# Fitting a minibinder to an EVE domain protein

A valine sits on a loop of the target, an EVE domain-containing protein from Mycobacteriaceae, offering a hydrophobic knob in a site otherwise rich in arginines. Here we compare variants of a 78-residue minibinder built around that site. All structures and outcomes are model predictions, so experiments might show different effects on binding.

Target sequence: MIKCNPRHTPVEPMVSAGHTAPRWCVADNYRTRLMRPGQRVLLWVTTRPDRGIWGVGRITGDVAVADGRHRVPVHIPLLPEPLTAAQLRTSPDLASLEVFRVPVQSNPSWVTVAEMTVIDALLPDSVQ

Starting binder: SREAQFRFTRNKTIAYVRGDESLSEATKRRFIRALRRVTNLEQLLAQLRRMKRELGNGGFSEQVDAEDVIEHLERLLA

Structure prediction before any mutation:
Amino acid sequence: MIKCNPRHTPVEPMVSAGHTAPRWCVADNYRTRLMRPGQRVLLWVTTRPDRGIWGVGRITGDVAVADGRHRVPVHIPLLPEPLTAAQLRTSPDLASLEVFRVPVQSNPSWVTVAEMTVIDALLPDSVQ
Amino acid sequence: SREAQFRFTRNKTIAYVRGDESLSEATKRRFIRALRRVTNLEQLLAQLRRMKRELGNGGFSEQVDAEDVIEHLERLLA
């Protein structure tokens, strides 16, 4: 997952565009070194009232460094409706999502293959 | 475990305070000193609540929201 804090990054531009900005800051760590083009990626919004998954997309290129910052290129269309944290917490199979267990973790945040399968089942058919 | 949650959350919070360009160096030192003195999740939660009251709705980073972390600790301690 790529996490967005609306208190720092305004969400109105992505809502207007129907997709996220094309690049997002990620930490310089082992997780970032595992990111590859074509991998699935989720946009997670961190603040109330709509905390949750706002978009589902893919990594579009290799992580690049500019001005000491690591950024991952992505294309993440927004969902018609967010999958809220409240909805996701009702699923026992998603109770251990890293965004719930370790909200202090920087980008990127893990989603397992099993967790992604459960999330896919919650998505509208038009997004699959 | 609660101990691993405590250590990881405290250490990441110290890193976010250290990197917060909106804070004066005096405020950074004060917050980091206070964070280093806490020894459990209850004390960490109390310290995060104090810092959030002083910082307002901002806090932490572009990727991590202070209210989200506080609510997580509240759930762990419930």

The knob is the target's Val104, and the binder surrounds it with Phe8, Lys12 and Tyr16 from helix 1, Val64 from a loop and Val69 from helix 4. Acidic binder side chains meet the target's Arg7, Arg48 and Arg51. Every mutation below is in the binder, and each trial is made from, and compared with, the running best.

## Helix 4 and the loop leading into it

The first trial changes valine 69 to proline, replacing a helix 4 side chain that rests against the target's Val104. Predicted binding is greatly reduced. The variant cannot be placed on the target with confidence, and valine stays. Proline lacks the backbone NH used in helical hydrogen bonds, so it may distort this part of the binder.

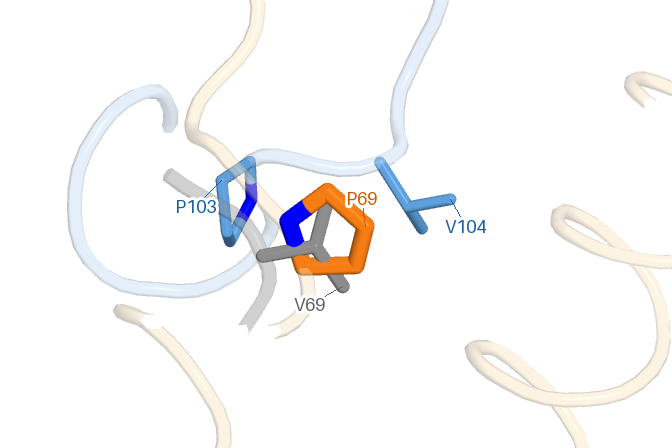
Valine 69 (gray) to proline (orange), overlaid on the earlier design's pose, with the target's Pro103 and Val104 in blue. Each close-up shows one of several predicted models, with close polar atoms joined by dashes; the description keeps to bonds found in a majority of the models.

Next comes aspartate 65 to leucine. This loop aspartate forms a salt bridge with the target's Arg7 and lies against its Thr47. Predicted affinity decreases sharply, and the mutation is dropped. No reliable bound arrangement emerges, plausibly because leucine brings neither charge nor hydrogen bonding to a polar patch.

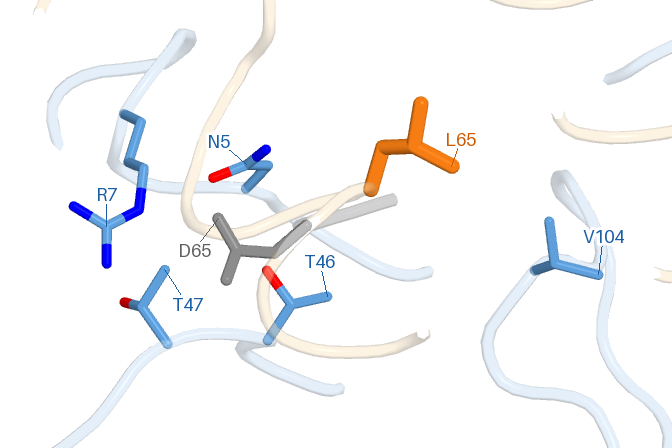
Aspartate 65 to leucine, overlaid on the earlier pose near the target's Asn5, Arg7, Thr46 and Thr47.

The third trial pairs threonine 9 to isoleucine with arginine 75 to phenylalanine. The threonine, in helix 1, only grazes the target's Val104, while the arginine, in helix 4, lies against the like-charged target residue Arg89. Predicted binding is essentially unchanged, and neither mutation is kept. The binder's Ile9 remains peripheral, Phe75 finds no lasting partner, and Gln5 loses its hydrogen bond to the target's Arg101 backbone. Any relief of charge repulsion may be offset by the lost contacts.

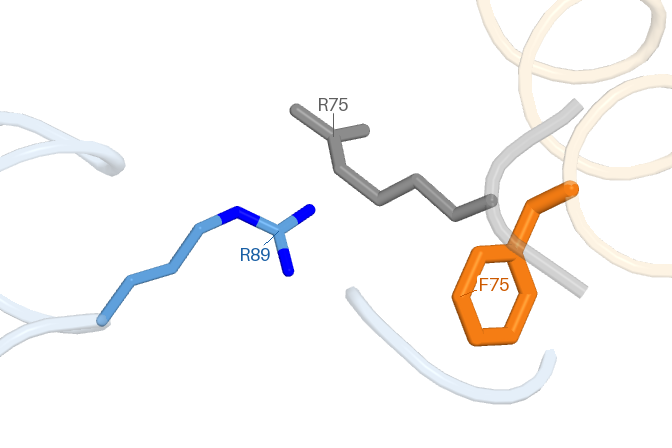
Arginine 75 to phenylalanine, shown with the target's Arg89.

Also in helix 4, aspartate 68 to glutamate lengthens a side chain that touches the target's Arg51 and forms a salt bridge with it. Predicted binding is greatly improved, making this the running best. Glu68 keeps the salt bridge, hydrogen bonds to the target's Trp44 and fits against its Thr46 and Pro103. The binder's Thr9 also settles against target Val104. One extra methylene seems to let the carboxylate reach a new partner without giving up the old one.

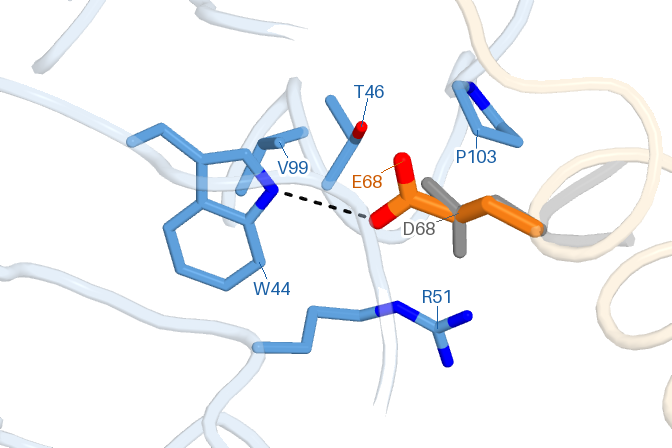
Aspartate 68 to glutamate among the target's Trp44, Thr46, Arg51 and Pro103.

## Around the target's Pro103 and Val104

In helix 1, phenylalanine 8 to tyrosine adds a hydroxyl to a ring lying on the target's Val102 and Val104. Predicted affinity stays about level, so phenylalanine remains. Tyr8 preserves both contacts and adds a hydrogen bond to target Gln105. Such a bond may gain little when both partners could otherwise bond with water.

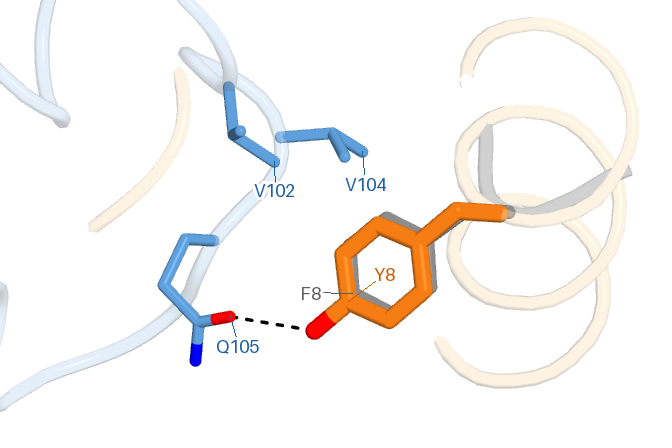
Phenylalanine 8 to tyrosine beside the target's Val102, Val104 and Gln105.

Glutamate 68 to arginine reverses the charge of the side chain bonded to the target's Trp44 and Arg51. The result is a large decrease in predicted affinity, and glutamate stays. There is no trustworthy pose to inspect, but repulsion from Arg51 and the added bulk are likely causes.

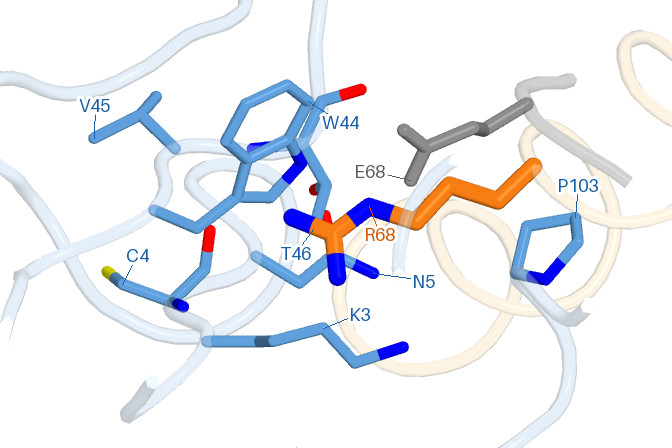
Glutamate 68 to arginine, overlaid on the earlier pose near the target's Lys3, Asn5, Trp44, Thr46 and Pro103.

The next trial combines glutamate 68 to phenylalanine with valine 69 to methionine. The glutamate links the target's Trp44 and Arg51, and the valine now touches its Pro103 and Val104. Predicted binding is strongly reduced, and the pair is set aside. Phe68 lies against the target's Trp44, Arg51, Phe100 and Pro103 but makes neither of glutamate's polar bonds, while Met69 retains only Val104. The binder's Gln5, Gln63 and His72 lose hydrogen bonds to the target backbone, although its Lys12 and Tyr16 gain bonds to target Ser106. Losing the carboxylate probably matters, but methionine may share the blame.

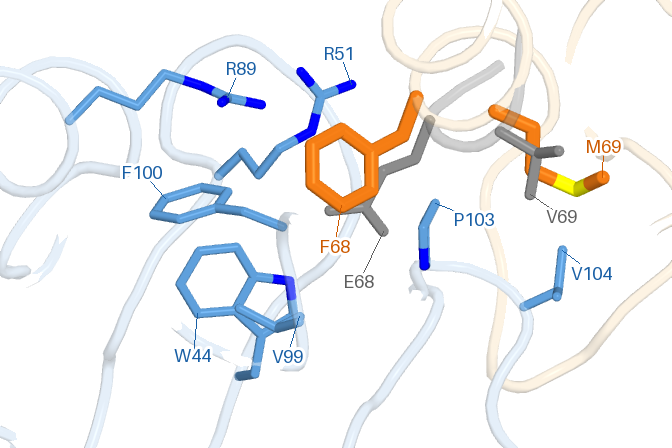
Glutamate 68 to phenylalanine and valine 69 to methionine, with the target's Trp44, Arg51, Phe100, Pro103 and Val104.

## The binder's loop and helix 3

Glutamine 63 to aspartate alters a loop residue that touches the target's Asn107 and hydrogen bonds to the backbone there and at target Cys25. Predicted affinity increases, and Asp63 joins Glu68 in the running best. The aspartate gives up the Cys25 bond but keeps the one to Asn107, and nestles against the target's Lys3 and Ser106, with its own backbone bonding to Lys3. The binder's Glu62 now touches target Cys25. The shorter side chain may seat the loop better, and its charge may suit the nearby lysine, though no salt bridge appears.

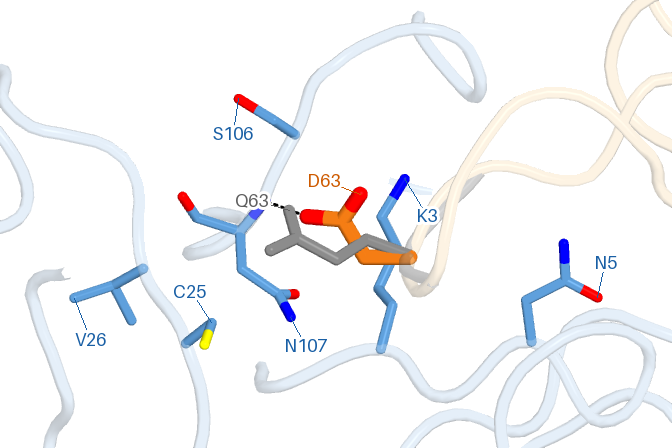
Glutamine 63 to aspartate among the target's Lys3, Cys25, Ser106 and Asn107.

Lysine 52 to aspartate and serine 61 to proline arrive together. The lysine, in helix 3, has no stable contact with the target, while the loop serine bonds through its backbone to target Asn5. Predicted binding is improved, and both mutations are carried forward. Asp52 forms a salt bridge with the target's Arg7, whereas Pro61 makes no consistent contact.

The loop's contacts shift too. The binder's Asn57 meets target His8, and its Phe60 meets target Val104. Binder Glu62 changes how it bonds to the target's Asn5 and loses touch with target Cys25 and Arg69. The new charge pair could explain the gain, as could a loop stiffened by proline, and this trial cannot separate them.

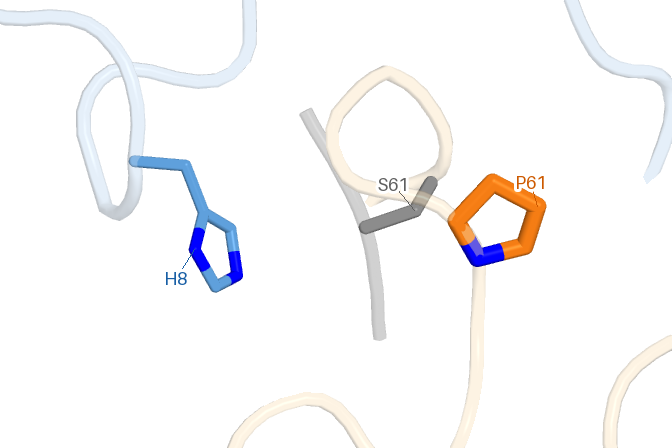
Serine 61 to proline, shown with the target's His8.

## Helix 1 against the valine loop

Tyrosine 16 to lysine replaces a ring that covers the target's Val104 and hydrogen bonds to the target backbone at Val104 and Ser106. Predicted affinity decreases steeply, so tyrosine stays. Lys16 still touches Val104 and bonds to Ser106, but the backbone bonds are gone, and the binder's Asp63 loses a bond to target Asn107. A flexible chain is probably a poor substitute for a rigid ring that holds its hydroxyl in place.

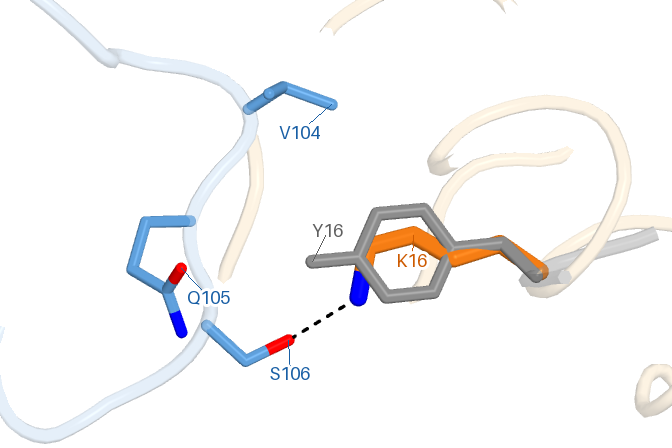
Tyrosine 16 to lysine beside the target's Val104, Gln105 and Ser106.

Tyrosine 16 to threonine swaps that same ring, with its bonds to the target backbone, for a short side chain that also carries a hydroxyl. Predicted binding is greatly reduced, and the running best stands. Thr16 hardly reaches the target's Val104, and the binder's Phe8 loses contact with that valine as well. Together, the two substitutions suggest that this position needs both reach and rigidity.

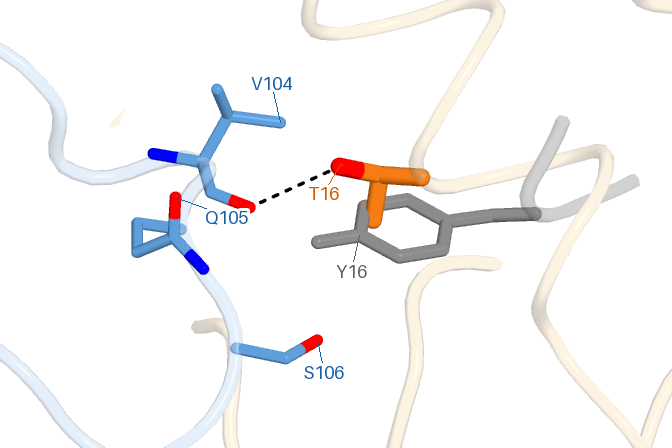
Tyrosine 16 to threonine beside the target's Val104, Gln105 and Ser106.

## Helix 4 and the target's arginines

Alanine 66 to leucine enlarges a helix 4 residue that just brushes the target's Arg7. Predicted binding is about the same, and alanine is retained. Leu66 has no steady partner, suggesting that the added bulk lies outside the interface. Elsewhere, the binder's Pro61 and Glu67 settle against target Ser106 and Arg7 respectively, while its Phe60 leaves target Val104.

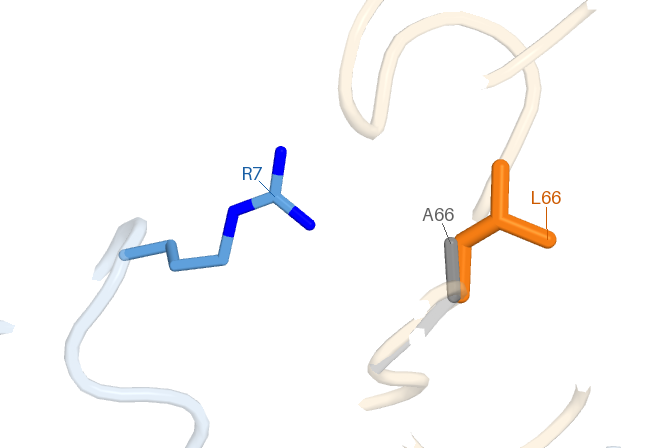
Alanine 66 to leucine, shown with the target's Arg7.

Alanine 66 to serine puts a hydroxyl at the same glancing contact. Predicted affinity holds roughly steady, and the running best is unchanged. Ser66 hydrogen bonds to the target's Arg7, and the binder's Phe60, Pro61 and Glu67 shift contacts as they do with leucine. Arg7 already pairs with the binder's Asp52, Asp65 and Glu67, so a further, neutral partner may add little.

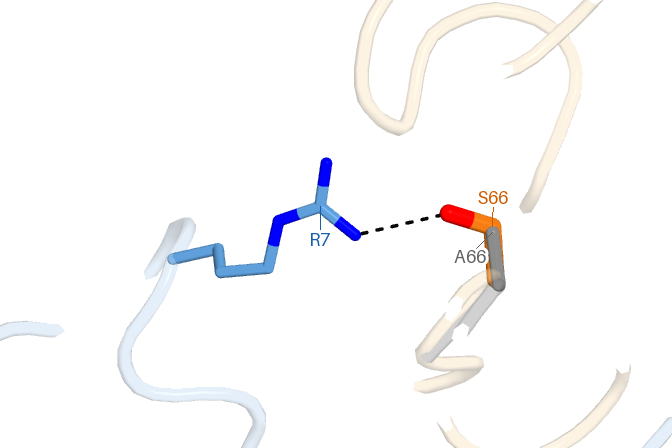
Alanine 66 to serine, shown with the target's Arg7.

Glutamate 68 to tryptophan places a large ring where the carboxylate bonds to the target's Trp44 and Arg51. Predicted binding is reduced, and glutamate is kept. Trp68 leans on both residues and on target Pro103, but loses the hydrogen bond, the salt bridge and the contact with target Thr46. Aromatic packing apparently cannot fully replace those interactions.

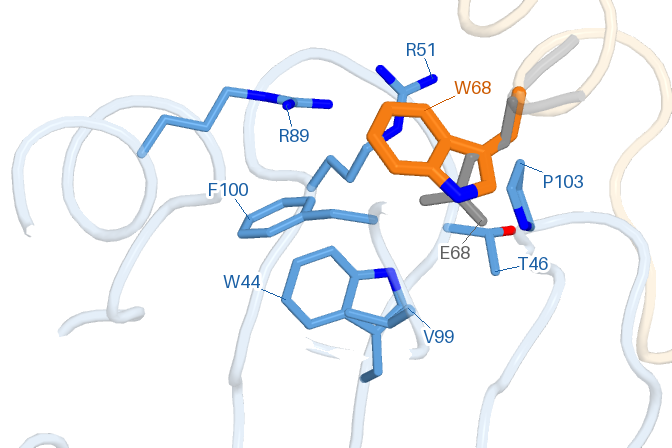
Glutamate 68 to tryptophan among the target's Trp44, Thr46, Arg51 and Pro103.

Glutamate 68 to arginine is then tried with the binder's Asp52, Pro61 and Asp63 in place, again replacing the partner of target Trp44 and Arg51. Predicted affinity decreases sharply, and the mutation is discarded. Once more no dependable pose is found, which suggests that gains elsewhere cannot compensate for a positive charge here.

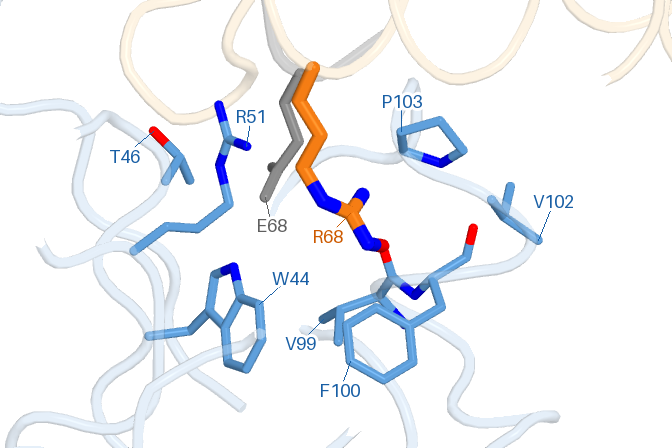
Glutamate 68 to arginine, with the target's Trp44, Thr46, Arg51 and Pro103.

Another trial combines aspartate 52 to asparagine with histidine 72 to phenylalanine. The aspartate pairs with the target's Arg7. The histidine, in helix 4, rests on target Arg101 and Pro103 and bonds to the target backbone at Phe100 and Arg101. Predicted binding is effectively unchanged, and neither mutation is adopted. Asn52 only skims Arg7, Phe72 keeps the packing without the hydrogen bonds, and the binder's Gln5 loses its bond to Arg101. The contacts do not readily explain why these losses cost so little, and the two mutations could be offsetting each other.

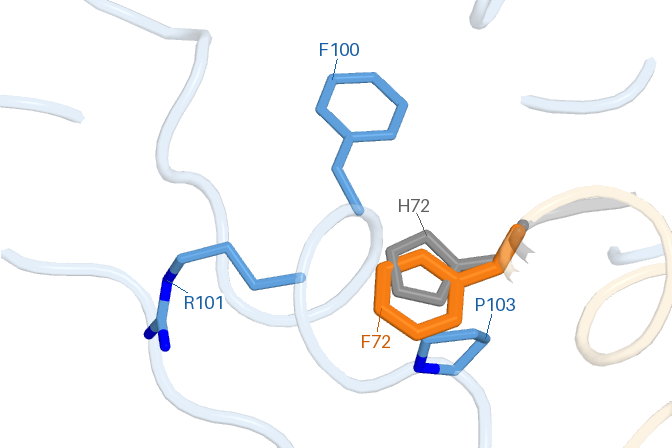
Histidine 72 to phenylalanine beside the target's Phe100, Arg101 and Pro103.

## The whole interface

The best design overall carries lysine 52 to aspartate, serine 61 to proline, glutamine 63 to aspartate and aspartate 68 to glutamate. Its predicted binding is greatly improved over the start, and its interface is modelled with confidence.

Best binder: SREAQFRFTRNKTIAYVRGDESLSEATKRRFIRALRRVTNLEQLLAQLRRMDRELGNGGFPEDVDAEEVIEHLERLLA

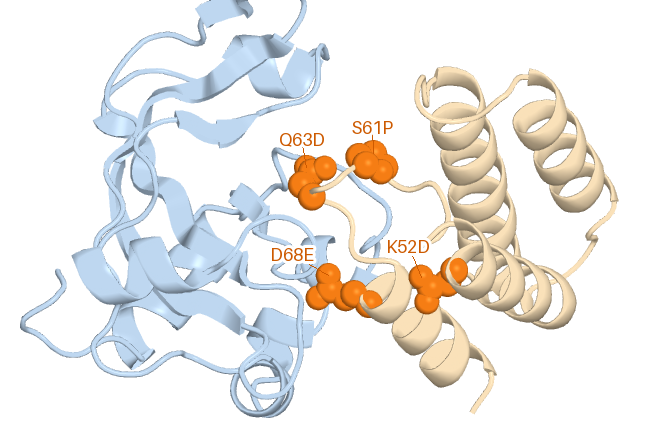
The whole final complex, with the target in pale blue, the binder in pale orange and side chains that differ from the start as orange spheres.

The predictions favor a binder that wraps the target's Val104 in nonpolar surface and meets its arginines with acids. Around the valine, that means an aromatic ring at binder position 8, tyrosine at 16 to reach the target backbone, and valine at 69. Among the acids, the clearest preference is glutamate at 68, long enough to join the target's Trp44 and Arg51. Aspartate is favored at binder positions 65 and 63, and Asp52 and Pro61 are favored as a pair.

The predictions argue against proline at 69, leucine at 65, lysine or threonine at 16, and a positive or aromatic side chain at 68. Binder positions 9, 66, 72 and 75 appear more tolerant in the combinations tried, and extra hydrogen bonds from positions 8 and 66 bring no clear gain in predicted affinity.